Side-chain edits in a nanobody against an L7Ae-family protein

The target was the ribosomal protein L7Ae/L30e/S12e/Gadd45 domain-containing protein from Eubacteriales.

Target sequence: MNDKLLGLLGLALRGSNLAIGEAPVEEACNTRCARLVLYAQDAAENSVSRAGRMAQWGGVEMVGLPCTKQELGYALGRNSCAVLALTDGGLAAAVASRLAQTQPELEPLAQRLAQGASKGGKATKTVGRRRTPRNV

Starting nanobody, numbered sequentially along the chain: EVQLVESGGGLVQPGGSLRLSCAASGFELYFFFLHWVRQAPGKGLEWIGRINGGGLTYYAPSLKSLVTISRDNSKNTLYLQMNSLRAEDTATYYCVRTVAYYVDSPNPHWGQGTTVTVSS

Structure prediction before any mutation:
Amino acid sequence: MNDKLLGLLGLALRGSNLAIGEAPVEEACNTRCARLVLYAQDAAENSVSRAGRMAQWGGVEMVGLPCTKQELGYALGRNSCAVLALTDGGLAAAVASRLAQTQPELEPLAQRLAQGASKGGKATKTVGRRRTPRNV
Amino acid sequence: EVQLVESGGGLVQPGGSLRLSCAASGFELYFFFLHWVRQAPGKGLEWIGRINGGGLTYYAPSLKSLVTISRDNSKNTLYLQMNSLRAEDTATYYCVRTVAYYVDSPNPHWGQGTTVTVSS
């Protein structure tokens, strides 16, 4: 159900555990704060490719949502949203577990994320400022 | 330009095995969902399974023990291994790329298909 999924994303947003849009997702991946990268079911192919490279840099999985860009944007207070990242392990596990209801192959990922979250989170809520990535 | 070209079809005897290939160009296949779908003569489309960007697979329950989807990222190629082939496996086999996890989604890219005939 998209309502439960969007509710989890709203919870992540209120807790400052959600990067919204390509630039914040890239920053979350570059700083290793991202725990799961997500994209809309109607995201442009180039956006999916760019998000995939960000996820590879961040060492995290990228998973498709059953939500449109417009649905995500509306739910998150944006015009449109093609790409997101969760920065909290527990919320990443919860979202992956919800997605596994329609994408059962994600169940091992949900379990891995839950195990990582029970060992302690990697990002903290007390660090709210963004970091500037360095060029090579 | 996105292109998907299936190959490896042909005539095979019942009980045999066959590996189909889908050569992809114009994109990196590991960022998208890739599916195998087949259409038996005079029948509708039948979804076989998918592989996601992370390499995780999911199969139609009726085919799970008979097929394996894999990929080789260095060759940008998707594979379908089929075992214990029977006459009902006679079909045209397509690879399909989608952004969403389901094959009937916006803006799919289809290959041209390769035909498998299972007959004595």
């Amino acid at each position: 159900m998209n309502d439960k999924l969007l509710g989890l994303l709203g919870l992540a947003l209120r807790g400052s555990n959600l990067a919204i849009g390509e630039a914040p997702v890239e920053e979350a991946c570059n700083t290793r704060c991202a725990r799961l990268v997500l994209y809309a079911q109607d995201a442009a192919e180039n956006s999916v490719s760019r998000a995939g490279r960000m996820a590879q840099w961040g060492g995290v999985e990228m998973v498709g949502l059953p939500c449109t860009k417009q649905e995500l944007g509306y739910a998150l207070g944006r015009n449109s949203c093609a790409v997101l990242a969760l920065t909290d392990g527990g919320l990443a596990a919860a979202v992956a577990s919800r997605l596994a209801q329609t994408q059962p192959e994600l169940e091992p990922l949900a379990q891995r994320l839950a195990q990582g979250a029970s060992k302690g989170g990697k990002a903290t809520k007390t660090v709210g400022r963004r970091r500037t990535p360095r060029n090579v | 330009e996105v292109q998907l070209v299936e190959s490896g079809g042909g005539l095979v005897q019942p009980g045999g095995s066959l590996r189909l290939s889908c050569a992809a160009s114009g994109f990196e296949l590991y960022f998208f969902f890739l599916h195998w779908v087949r259409q038996a003569p005079g029948k509708g489309l039948e979804w076989i399974g998918r592989i996601n960007g992370g390499g995780l697979t999911y199969y139609a329950p009726s085919l799970k023990s008979l097929v394996t989807i894999s990929r080789d990222n260095s060759k940008n190629t998707l594979y379908l291994q089929m075992n214990s082939l029977r006459a009902e496996d006679t079909a045209t086999y397509y690879c399909v790329r989608t952004v969403a996890y389901y094959v009937d989604s916006p803006n799919p890219h289809w290959g041209q298909g390769t035909t498998v005939t299972v007959s004595s």

All structures and changes in binding described here were computed predictions, and none was checked by experiment.

The first variant carried Tyr58Val in the binder's CDR2, and the predicted effect was strongly negative. Tyr58 had rested against target Pro104, whereas the valine variant could not be placed on the target with confidence. Aromatic rings stack well on proline, and valine may have been too short to replace that contact. The starting sequence remained the working design.

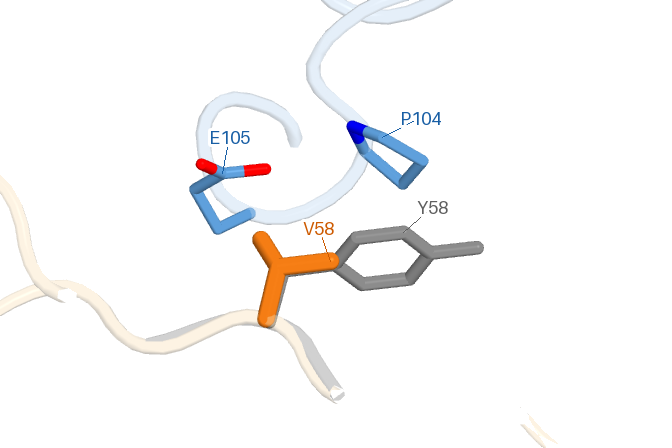
Tyr58Val is overlaid on the earlier design's pose near target Pro104 and Glu105, with the old side chain gray, the new one orange and target residues blue. Dashes in these pictures mark polar contacts in a single prediction; the text follows the consensus of the predictions, so the two can differ.

Gly53Gln, also in CDR2, gave a far better predicted binder. The glycine had made no consistent contact, but glutamine lay against target Tyr39 and formed a hydrogen bond with it. A long side chain with a polar tip apparently put unused space to work. This variant became the working design.

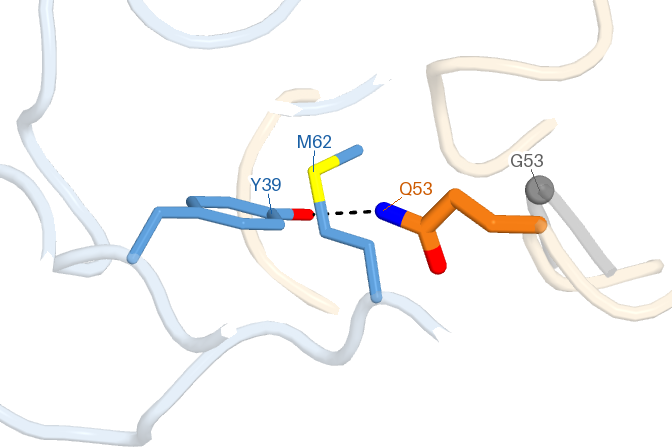
Gly53Gln is shown with target Tyr39 and Met62.

In CDR1, Phe31Tyr was predicted to destabilize the complex severely. Phe31 had nestled against Ser49, Gly52, Arg53 and Gln56 of a target helix and Met62 of a strand. With tyrosine, no reliable binding arrangement emerged. The added hydroxyl may have lacked room or a polar partner in this site, and phenylalanine stayed.

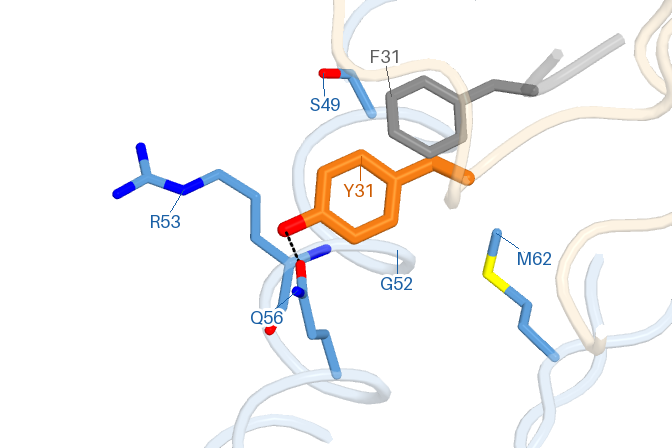
Phe31Tyr appears among target Ser49, Gly52, Arg53, Gln56 and Met62.

The CDR3 edit Tyr101Ala was predicted to be very harmful and was dropped. The tyrosine had leaned on Gln103 in a target loop, and without it the binder's placement became uncertain. The ring probably supplied contact surface, or support for CDR3, that a methyl group could not.

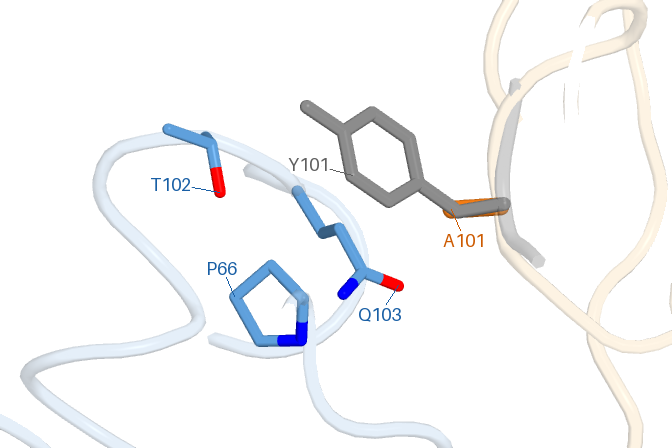
Tyr101Ala is overlaid on the earlier design's pose beside target Pro66, Thr102 and Gln103.

Gly54Val, in CDR2, had a positive predicted effect. Where glycine had only grazed target Glu61, valine settled against it. Glutamate has a hydrocarbon stretch behind its charged tip, so a small nonpolar neighbor plausibly added useful packing. Val54 joined Gln53 in the working design.

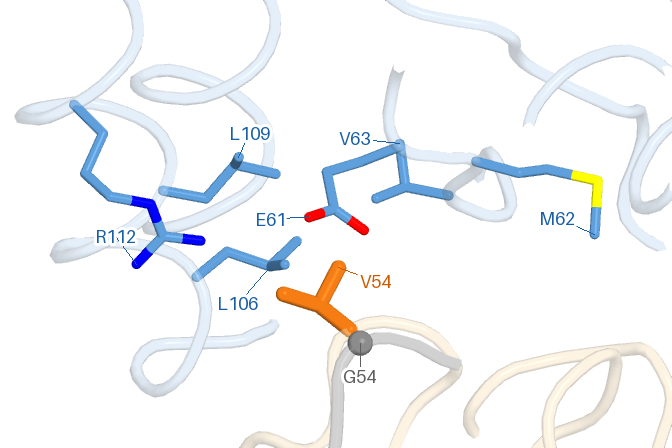
Gly54Val is shown with target Glu61, Met62, Val63, Leu106, Leu109 and Arg112.

With Tyr58Lys in CDR2, the nanobody became a much poorer predicted binder. In the working design, Tyr58 lay across target Pro104 and Glu105. Lysine might in principle have paired with that glutamate, but the variant yielded no dependable model of the complex. A flexible, charged chain seemed no substitute for the tyrosine, which was retained.

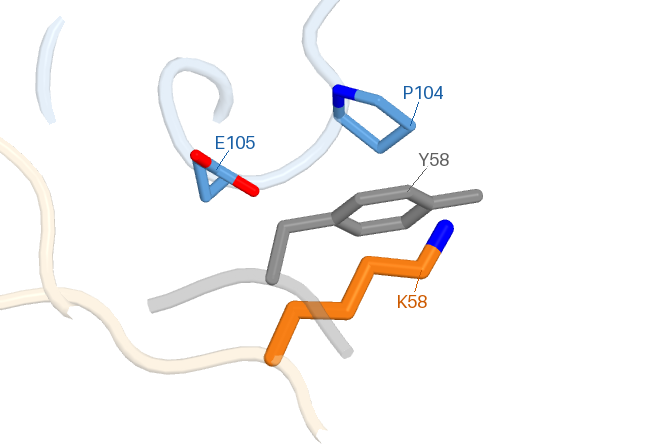
Tyr58Lys is drawn beside target Pro104 and Glu105.

Thr57Ala, in the same loop, was predicted to be harmful and was not kept. Both side chains merely brushed target Glu105, and binder Leu56 even gained a contact with target Pro108. The contacts did not explain the loss, although threonine may have helped shape the loop.

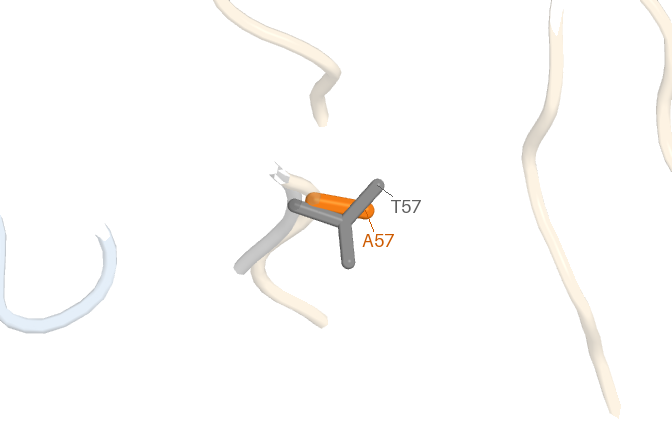
Thr57Ala is shown with no target residue near enough to be drawn.

The predicted effect of Tyr58Phe in CDR2 was strongly negative. Only a hydroxyl was removed, yet the ring's packing against target Pro104 and Glu105 dwindled to a light touch. Binder Tyr30 gained packing and a hydrogen bond with target Gln56, evidently without compensating. Together with the valine and lysine results, this suggested that position 58 needed the whole tyrosine, though no hydrogen bond to the target accounted for the hydroxyl's role. Tyr58 stayed.

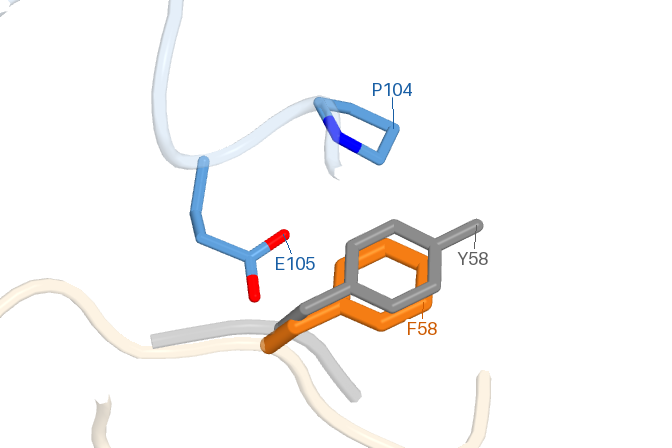
Tyr58Phe appears with target Pro104 and Glu105.

Tyr30Gln, in CDR1, was predicted to stabilize the complex. Old and new residues alike made only marginal contact with target Gln56, while binder Phe31 lost its packing against target Gln56 and Met62. These changes offered no clear reason for the gain. Gln30 was carried forward with Gln53 and Val54.

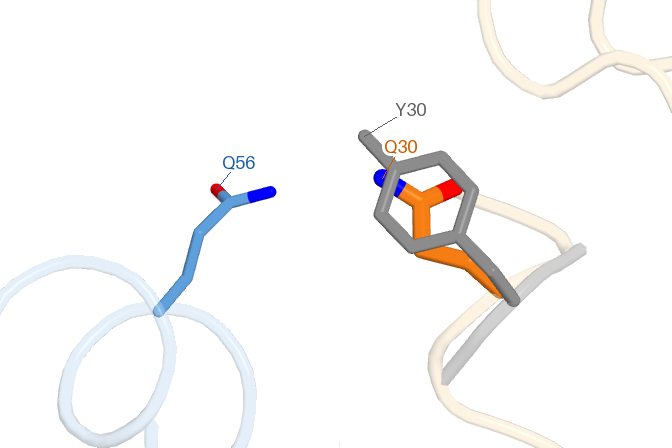
Tyr30Gln is shown next to target Gln56.

The CDR2 variant Leu56His was a poorer predicted binder than the working design. Histidine preserved leucine's contact with target Glu105 and added one with Pro108, and binder Phe31 regained target Met62. The extra contacts thus brought no advantage, perhaps because partly burying a polar ring carried a cost. Leucine was kept.

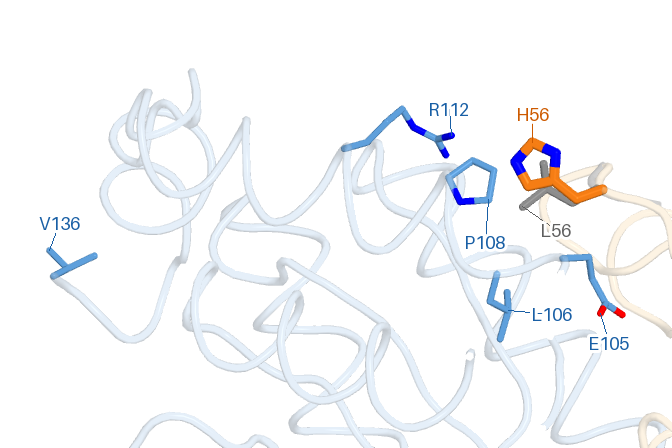
Leu56His is drawn with target Glu105, Leu106, Pro108, Arg112 and Val136.

Tyr102Asp, in CDR3, was predicted to be harmless but brought no benefit. The tyrosine had only skimmed target Gln41, and aspartate made no lasting contact. There was probably little to lose at this peripheral position, in contrast to binder Tyr101 next door. The working design did not change.

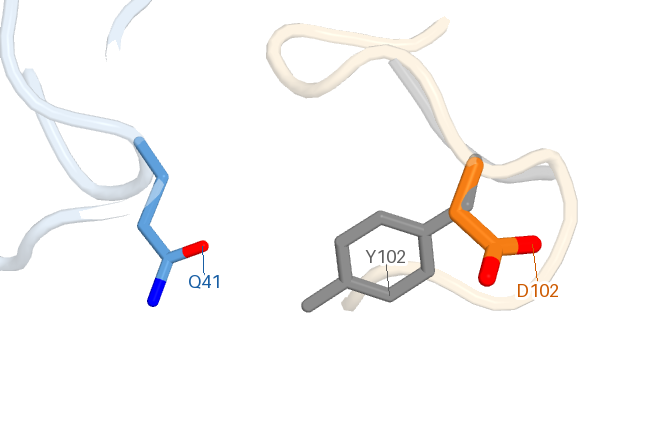
Tyr102Asp appears beside target Gln41.

Back in CDR2, Gln53Val was predicted to destabilize the complex greatly. Glutamine's hydrogen bond and packing with target Tyr39 gave way to faint contacts with Tyr39 and Met62. Valine is shorter and its side chain cannot form hydrogen bonds, which likely explained the loss. Gln53 remained.

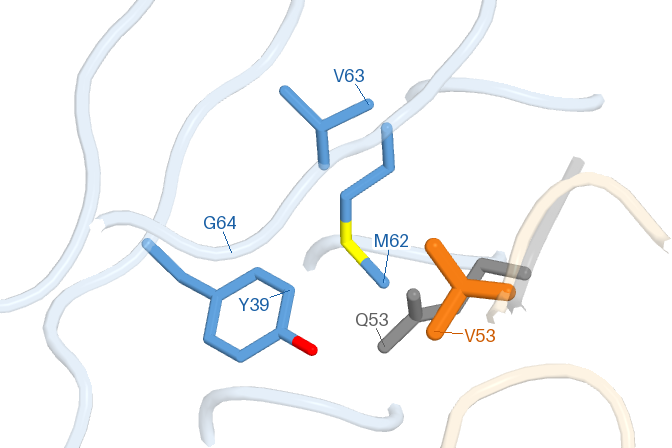
Gln53Val is shown with target Tyr39, Met62, Val63 and Gly64.

For Leu56Gly in CDR2, the predicted effect was about neutral, and the edit was not adopted. Removing the side chain reduced the packing against target Glu105 to a glancing contact. Leucine therefore seemed to contribute little overall, and the histidine result more likely reflected a cost of histidine than a need for leucine.

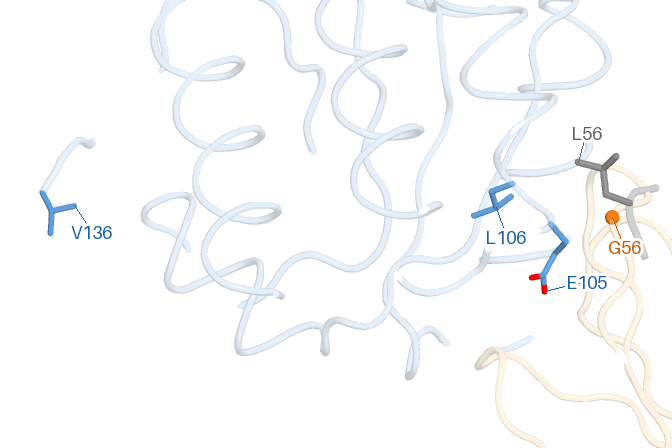
Leu56Gly is drawn near target Glu105, Leu106 and Val136.

Gln53Ile in CDR2 produced a far poorer predicted binder and was set aside. Glutamine had been hydrogen-bonded to target Tyr39, whereas the isoleucine variant had no trustworthy placement. Like valine, isoleucine is nonpolar and branches near the backbone. Glycine, valine and isoleucine all trailing far behind suggested that glutamine's reach and amide mattered more than bulk alone.

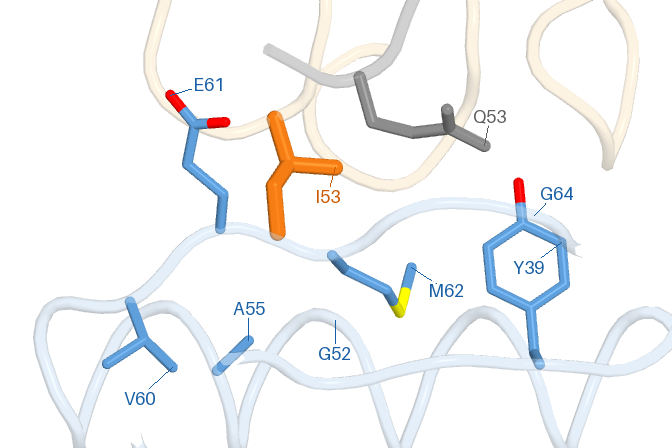
Gln53Ile appears with nearby target residues, including Tyr39, Glu61 and Met62.

Phe33Gln, in CDR1, left predicted binding essentially unchanged. Either residue touched target Tyr39 and Gln103 only lightly, so the ring appeared dispensable. A new hydrogen bond between binder Gln30 and target Gln56 came with no net gain, and Phe33 was retained.

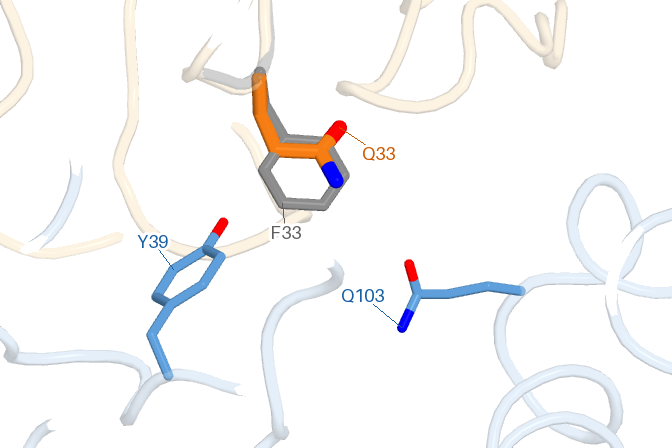
Phe33Gln is shown beside target Tyr39 and Gln103.

The best design overall combined Tyr30Gln, Gly53Gln and Gly54Val. It was a far better predicted binder than the start, and its interface was modelled with confidence.

Final sequence: EVQLVESGGGLVQPGGSLRLSCAASGFELQFFFLHWVRQAPGKGLEWIGRINQVGLTYYAPSLKSLVTISRDNSKNTLYLQMNSLRAEDTATYYCVRTVAYYVDSPNPHWGQGTTVTVSS

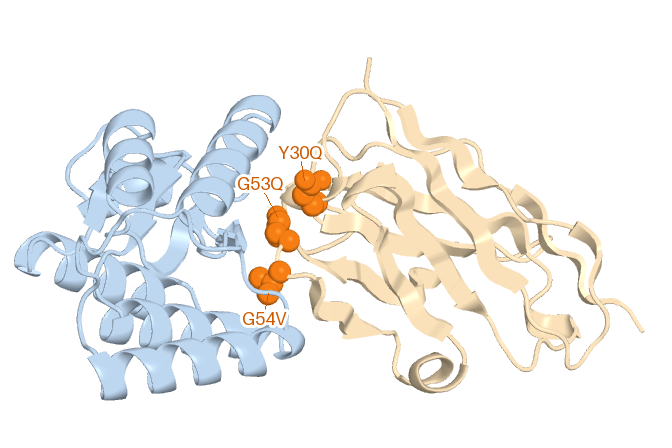
The whole final complex is shown with the target pale blue, the binder pale orange and the side chains that differ from the start as orange spheres.

For this target, the predictions favored three particular aromatic residues on the binder: Phe31 against the target helix around Gly52, Tyr58 over target Pro104 and Glu105, and Tyr101 against target Gln103. They also favored glutamine at binder position 53, hydrogen-bonded to target Tyr39, and valine over glycine at 54, beside target Glu61. Glutamine was preferred to tyrosine at 30 for unclear reasons, while positions 33, 56 and 102 each tolerated a very different residue.

Other modelled contacts were present in both the starting and final designs but were never tested by an edit. Binder Glu28, Arg50 and Arg97 formed salt bridges with target Arg53, Glu105 and Glu45, respectively. Binder Phe32 and His109 also met target Glu45, and binder Val99 made a backbone hydrogen bond with target Tyr39.

The predictions disfavored branched nonpolar residues at binder position 53, histidine at 56, alanine at 57 or 101, and every replacement tried at 31 and 58. At those two positions they favored an exact choice of ring, with phenylalanine at 31 and tyrosine at 58.